Biochemist: Our target is a plant protein from Pentapetalae, a leucine-rich repeat-containing N-terminal plant-type domain-containing protein, or possibly one domain of it.

Its sequence is: MILIHLLLYKNNLSGNIPDTLGQLQTLQVIRFDRNLLSGPVPSNLSNLSSVGELYLSNNNLNGSIPDLTGMNSLNYVDMSNNTFNGSKIPSWASTLESLTTF

The starting minibinder, 78 residues long, is: LPNYPKDENLEIVFPETGRSLSKKEFKALRELGKAYKNNEKLSPYEKAVFELLASADSPETLKKEAKRKGLPGIRFIN

Modelled complex:
Amino acid sequence: MILIHLLLYKNNLSGNIPDTLGQLQTLQVIRFDRNLLSGPVPSNLSNLSSVGELYLSNNNLNGSIPDLTGMNSLNYVDMSNNTFNGSKIPSWASTLESLTTF
Amino acid sequence: LPNYPKDENLEIVFPETGRSLSKKEFKALRELGKAYKNNEKLSPYEKAVFELLASADSPETLKKEAKRKGLPGIRFIN
């Protein structure tokens, strides 16, 4: 058995996103949106080369928008309504500009 | 009741393949459970899911206990 969907949205989850999440390389869809998650998005999420959809909106995530270069399956990313400390659109987002929200 | 209420917001899907979870992948699931099992605002269903992820000692134990406890959001599909 492998793991493909991790849907944990609208659940009042708090705390950080575990950095070990980047080891689940068969993941295709991640929904953590609409929780109380805090701290930075782990940079090793870029290891998730099979993820097509990443939903992180409506949390208390902070730090810089992560470098997701190499996530070549991404077709939808939503990181809106968080507390990220940058205004620059990262270079990887330019290929997904119509599908990426901060 | 023999099962928890359906919670569409919590779904963890495991296609049945010839491949098992690696030790590293299974450890990552355990860490996910540890991160959230003690959150204050969990439903009984959410708590049961995260406690199972944090405590299961193998992918087979995870599958067996998920079915025994009636956790419909933990899905084993082929």

What is the site like?

Structural biologist: It is largely hydrophobic. The binder's first strand pairs with the target strand running from Ile2 to Leu8. Its first helix lies against target Pro18, Thr20 and Leu24, and the following loop and second helix meet the target loop around Asn11 to Ser14. All structures and outcomes here are computed, with no experimental confirmation.

Biochemist: The first step changes binder isoleucine 12 to tryptophan and proline 59 to lysine. What happens?

Structural biologist: Predicted binding is reduced. In the first strand, Ile12 rests against target Leu6, whereas tryptophan only grazes target Leu3. In the third helix, lysine loses the proline's contact with target Met1. Either loss of hydrophobic packing could be responsible. The start remains the parent sequence, the best design so far, on which each step builds.

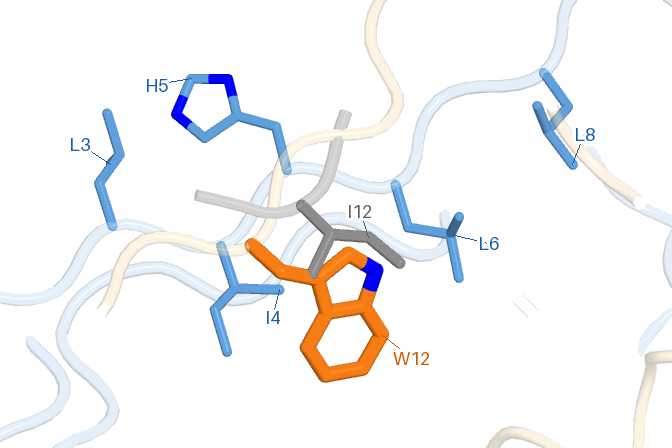
Isoleucine 12 to tryptophan, with the old side chain gray, the new one orange, and target residues including Leu3 and Leu6 blue. Each close-up shows one of several predicted models, with close polar atoms joined by dashes; the text goes by what most predictions agree on, which may be fewer bonds.

Biochemist: What about glutamate 11 to isoleucine with serine 20 to tryptophan?

Structural biologist: The pair is predicted to weaken binding. Strand position 11 keeps its backbone hydrogen bond and packing with target Leu7, and loop position 20 loses only a faint touch on target Met1. The contacts don't explain the decline.

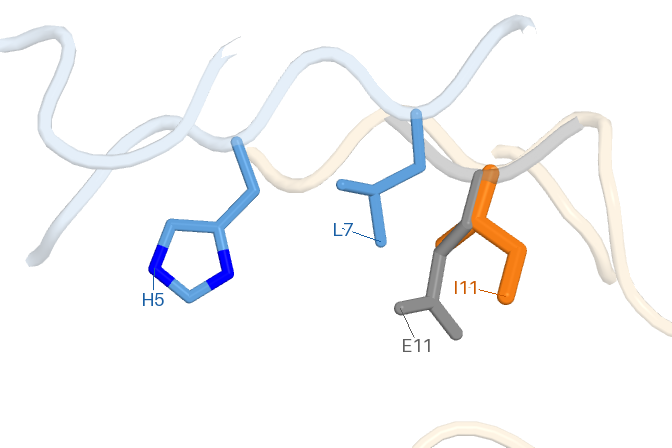
Glutamate 11 to isoleucine, beside target His5 and Leu7.

Biochemist: And leucine 10 to tryptophan alone?

Structural biologist: Predicted binding is greatly reduced. Both side chains reach from the strand to target Leu8, but binder Asn9 loses its hydrogen bond to target Asn11. The indole may be too bulky to fit without disturbing the neighboring loop.

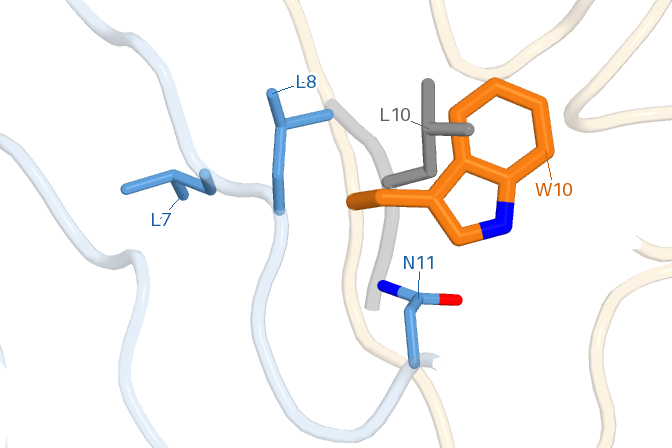
Leucine 10 to tryptophan, near target Leu7, Leu8 and Asn11.

Biochemist: Next come phenylalanine 14 to isoleucine and asparagine 39 to tyrosine.

Structural biologist: Together they are expected to hurt badly, and the binder can no longer be placed reliably. In the parent sequence, strand residue Phe14 covers target Met1 and Leu3, while loop residue Asn39 hydrogen-bonds to the backbone of target Ser14. This step cannot separate their effects.

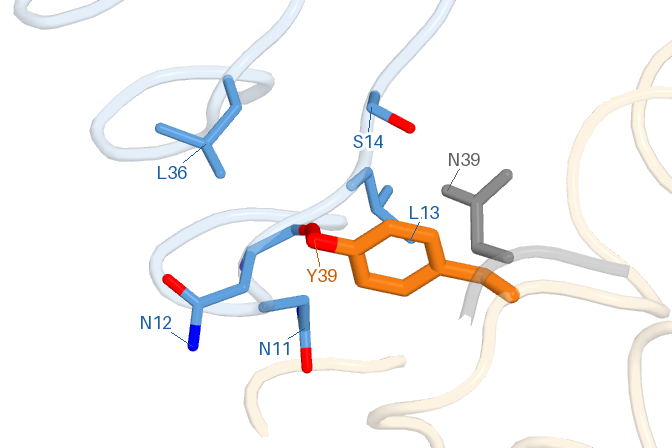
Asparagine 39 to tyrosine, with target Asn11 through Ser14.

Biochemist: What does asparagine 39 to lysine do by itself?

Structural biologist: It is predicted to weaken binding sharply, again leaving the binder's placement uncertain. I infer that the short amide's bond to the target Ser14 backbone helps anchor this loop, with a geometry that a long, flexible lysine cannot reproduce.

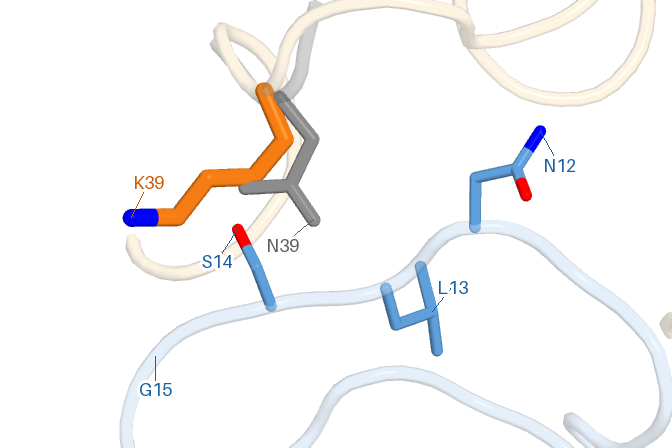
Asparagine 39 to lysine, with target Asn12 through Gly15.

Biochemist: How about leucine 10 to phenylalanine with glutamate 46 to lysine?

Structural biologist: Predicted binding is improved, and both substitutions enter the parent sequence. Phe10 keeps the contact with target Leu8 and adds a backbone hydrogen bond with target Leu7. In the second helix, Lys46 hydrogen-bonds to target Asn11, which glutamate only leaned against. Binder Asn9 also gains bonds to the backbone of target Tyr9 and Lys10. This end of the pairing seems better secured, though neither substitution can take sole credit.

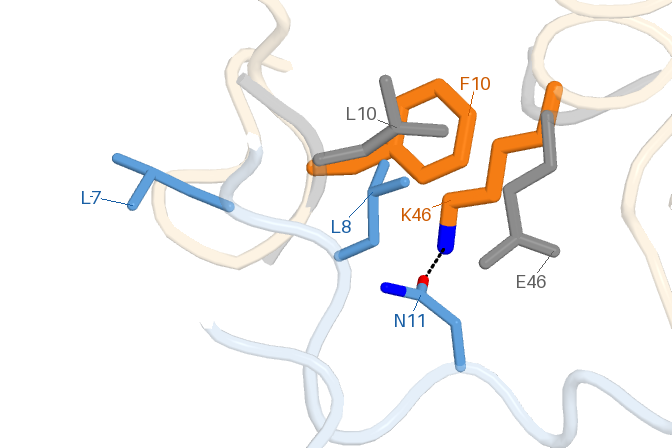
Leucine 10 to phenylalanine and glutamate 46 to lysine, with target Leu7, Leu8 and Asn11.

Biochemist: And proline 15 to lysine?

Structural biologist: That is predicted to strengthen binding, so it is carried forward too. Proline lay against target Ile2 and Ile4. Lysine keeps the Ile4 contact and restores a backbone hydrogen bond with Ile2 seen in the starting design, although binder Leu21 loses its backbone bond to target Met1. Removing the proline ring may let the strand pair more comfortably.

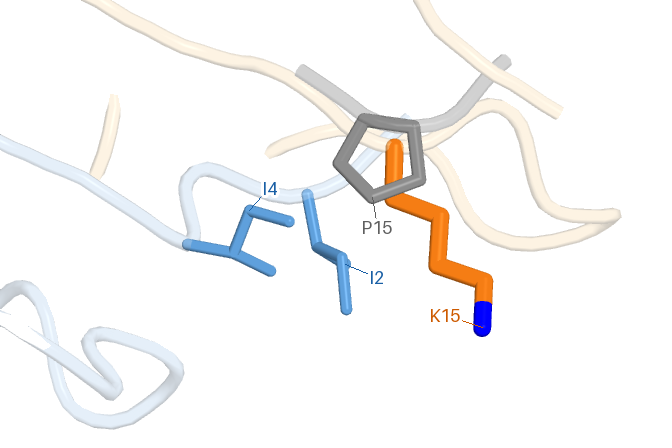
Proline 15 to lysine, beside target Ile2 and Ile4.

Biochemist: What about valine 13 to isoleucine?

Structural biologist: Predicted binding is essentially unchanged, so the parent sequence stays. Both branched residues suit a strand, and both make the same backbone bonds and packing with target Ile4 and His5.

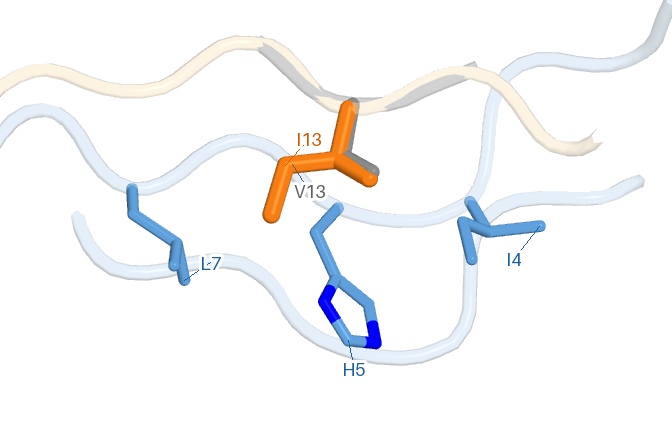
Valine 13 to isoleucine, near target Ile4, His5 and Leu7.

Biochemist: And valine 13 to glutamate with lysine 41 to glutamate?

Structural biologist: They are expected neither to help nor to hurt. Glu13 keeps the backbone pairing and trades packing against target Ile4 for a hydrogen bond to target His5. Loop position 41 still touches target Asn12 despite the reversed charge.

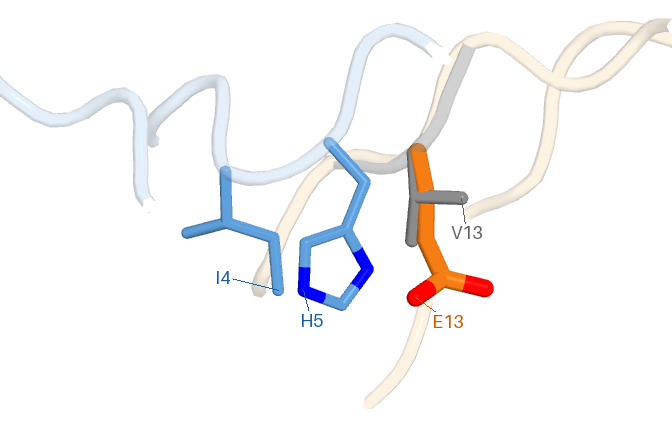
Valine 13 to glutamate, beside target Ile4 and His5.

Biochemist: Next are glutamate 8 to valine and leucine 21 to tyrosine.

Structural biologist: Predicted binding stays about the same. Of these loop residues, Val8 loses the hydrogen bond to target Tyr9. Tyr21 exchanges leucine's contact with target Met1 for target Ile2 and Leu24, and hydrogen-bonds to target Thr26 and the Leu3 backbone. Gains and losses may cancel.

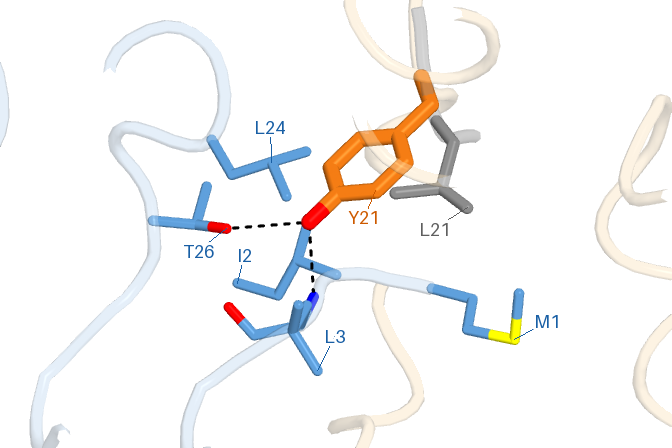
Leucine 21 to tyrosine, among target Met1, Ile2, Leu3, Leu24 and Thr26.

Biochemist: What does leucine 62 to phenylalanine do?

Structural biologist: It leaves predicted binding about level. The ring reaches from the third helix to settle against target Met1, which leucine only brushed. Other binder residues already surround that methionine, so more contact may add little.

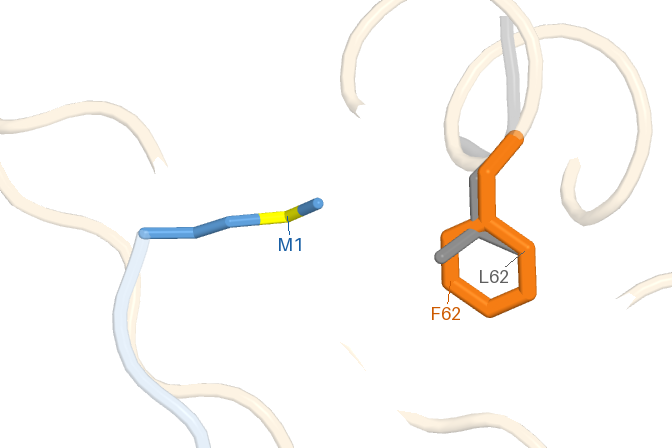
Leucine 62 to phenylalanine, beside target Met1.

Biochemist: How about leucine 21 to isoleucine with tyrosine 36 to threonine?

Structural biologist: That step is expected to hurt. From the first helix, Tyr36 contacts target Leu13, Pro18 and Leu37 and hydrogen-bonds to the backbone of target Asn16. The smaller threonine makes no lasting contact. Ile21 swaps packing against target Met1 for a backbone bond. Losing the tyrosine is a plausible cause, but it isn't isolated.

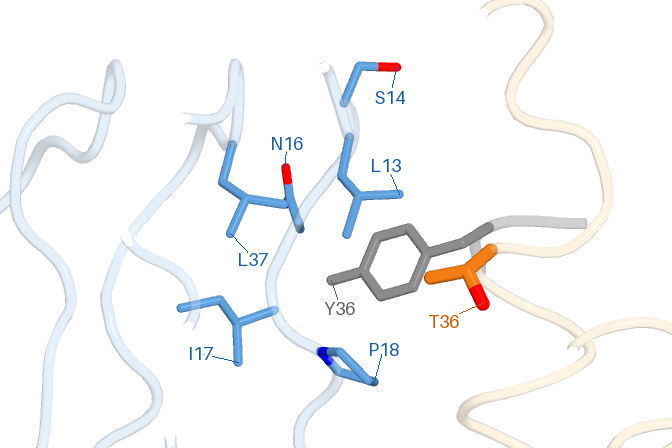
Tyrosine 36 to threonine, with target Leu13, Asn16, Pro18 and Leu37.

Biochemist: And valine 13 to isoleucine with phenylalanine 14 to leucine?

Structural biologist: Predicted binding is effectively unchanged. Ile13 behaves as before, and Leu14 still covers target Met1 and Leu3, though no longer Ile2. An aromatic ring seems dispensable here.

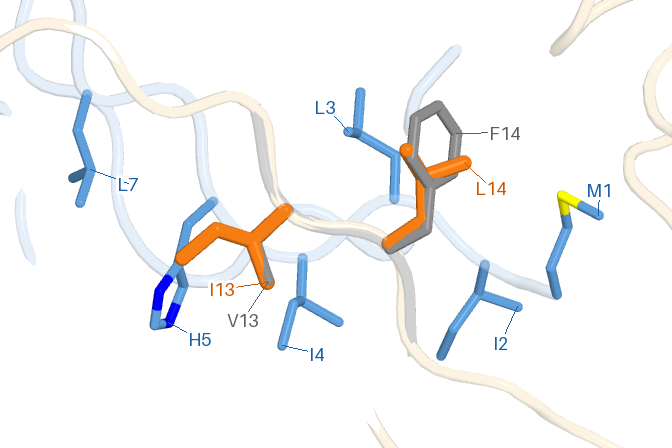
Valine 13 to isoleucine and phenylalanine 14 to leucine, along target Met1 through His5.

Biochemist: What about glutamate 8 to serine with asparagine 9 to proline?

Structural biologist: No real change in binding is predicted. Proline gives up asparagine's side-chain bonds to target Tyr9 and Lys10, but the binder loop keeps its backbone bonds to target Tyr9 and Asn11, which may matter more.

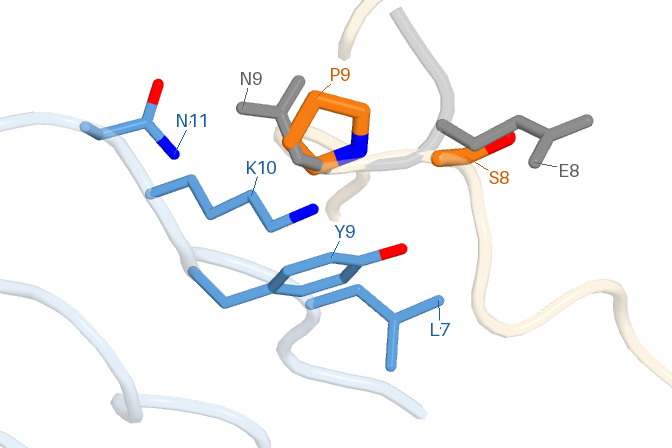
Glutamate 8 to serine and asparagine 9 to proline, near target Tyr9, Lys10 and Asn11.

Biochemist: And glutamate 11 to aspartate?

Structural biologist: Again, predicted binding is about unchanged. The shorter acid retains both the packing and the backbone bond with target Leu7. Binder Phe10 loses its own bond to that residue, at no evident cost.

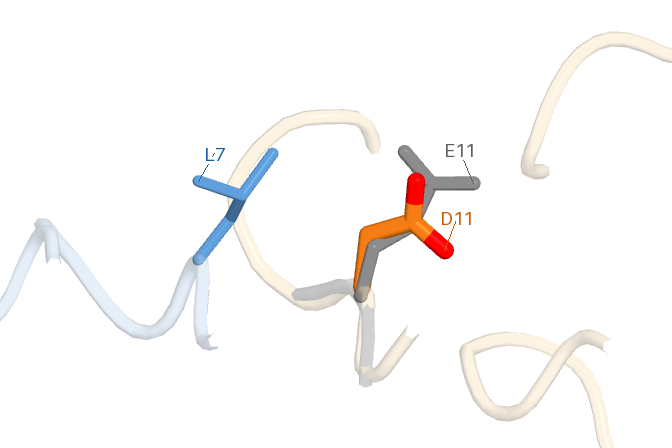
Glutamate 11 to aspartate, beside target Leu7.

Biochemist: Next come phenylalanine 10 to methionine and phenylalanine 14 to arginine.

Structural biologist: These are predicted to weaken binding greatly. Met10 still meets target Leu8 but loses the backbone bond with target Leu7. Arg14 stays against target Met1 and Leu3 but leaves Ile2. Similar losses were tolerated earlier, so I suspect the charge placed among hydrophobic side chains, though methionine's flexibility could contribute.

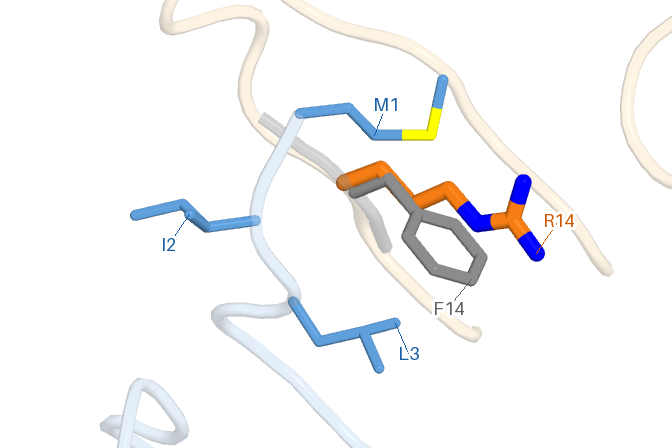
Phenylalanine 14 to arginine, with target Met1, Ile2 and Leu3.

Biochemist: What about leucine 21 to alanine with alanine 28 to leucine?

Structural biologist: Predicted binding is sharply reduced. Ala21 scarcely reaches target Met1. In the first helix, Leu28 adds target Gln23 to alanine's contacts with target Thr20 and Leu24, but binder Glu25 and Leu29 both lose touch with that leucine. The larger side chain may prop the helix away, or the trimmed loop residue may leave a gap.

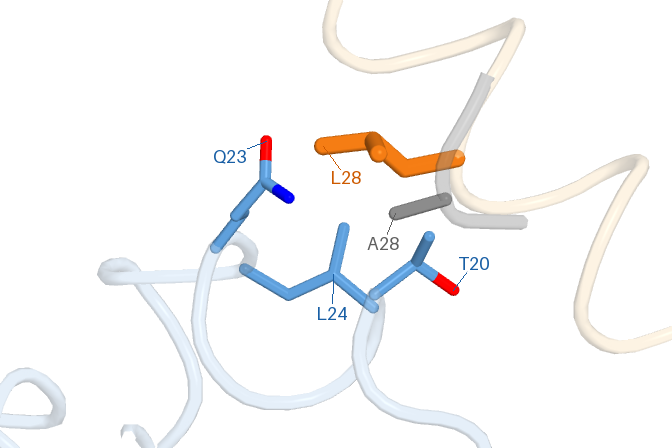
Alanine 28 to leucine, facing target Thr20, Gln23 and Leu24.

Biochemist: Which design comes out best overall?

Structural biologist: The one carrying leucine 10 to phenylalanine, proline 15 to lysine and glutamate 46 to lysine. Its predicted binding is greatly improved over the start, and its interface is modelled with confidence.

Its sequence is: LPNYPKDENFEIVFKETGRSLSKKEFKALRELGKAYKNNEKLSPYKKAVFELLASADSPETLKKEAKRKGLPGIRFIN

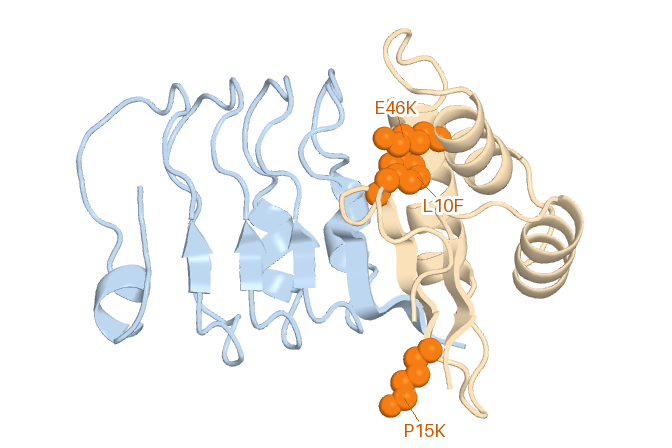
The whole final complex, with the target pale blue, the binder pale orange and the side chains that differ from the start as orange spheres.

Biochemist: So what does this target want from a binder?

Structural biologist: The predictions favor a binder strand, positions 10 to 15, that pairs backbone to backbone with the target and covers its hydrophobic side chains. That means phenylalanine at 10, in combination with a hydrogen-bonding lysine at 46, along with isoleucine at 12, phenylalanine or leucine at 14, and lysine over proline at 15. Beyond the strand, they favor asparagine at 39 for bonding to the target backbone, and probably tyrosine at 36, a small residue at 28 and a sizable one at 21. Binder positions 8, 9, 13, 41 and 62 tolerate the alternatives tried.

They argue most directly against tryptophan at 10 and lysine at 39. Paired substitutions also cast doubt on extra bulk at 12 or 28, a charge at 14 and a short side chain at 36. Adding contacts does not by itself ensure better predicted binding.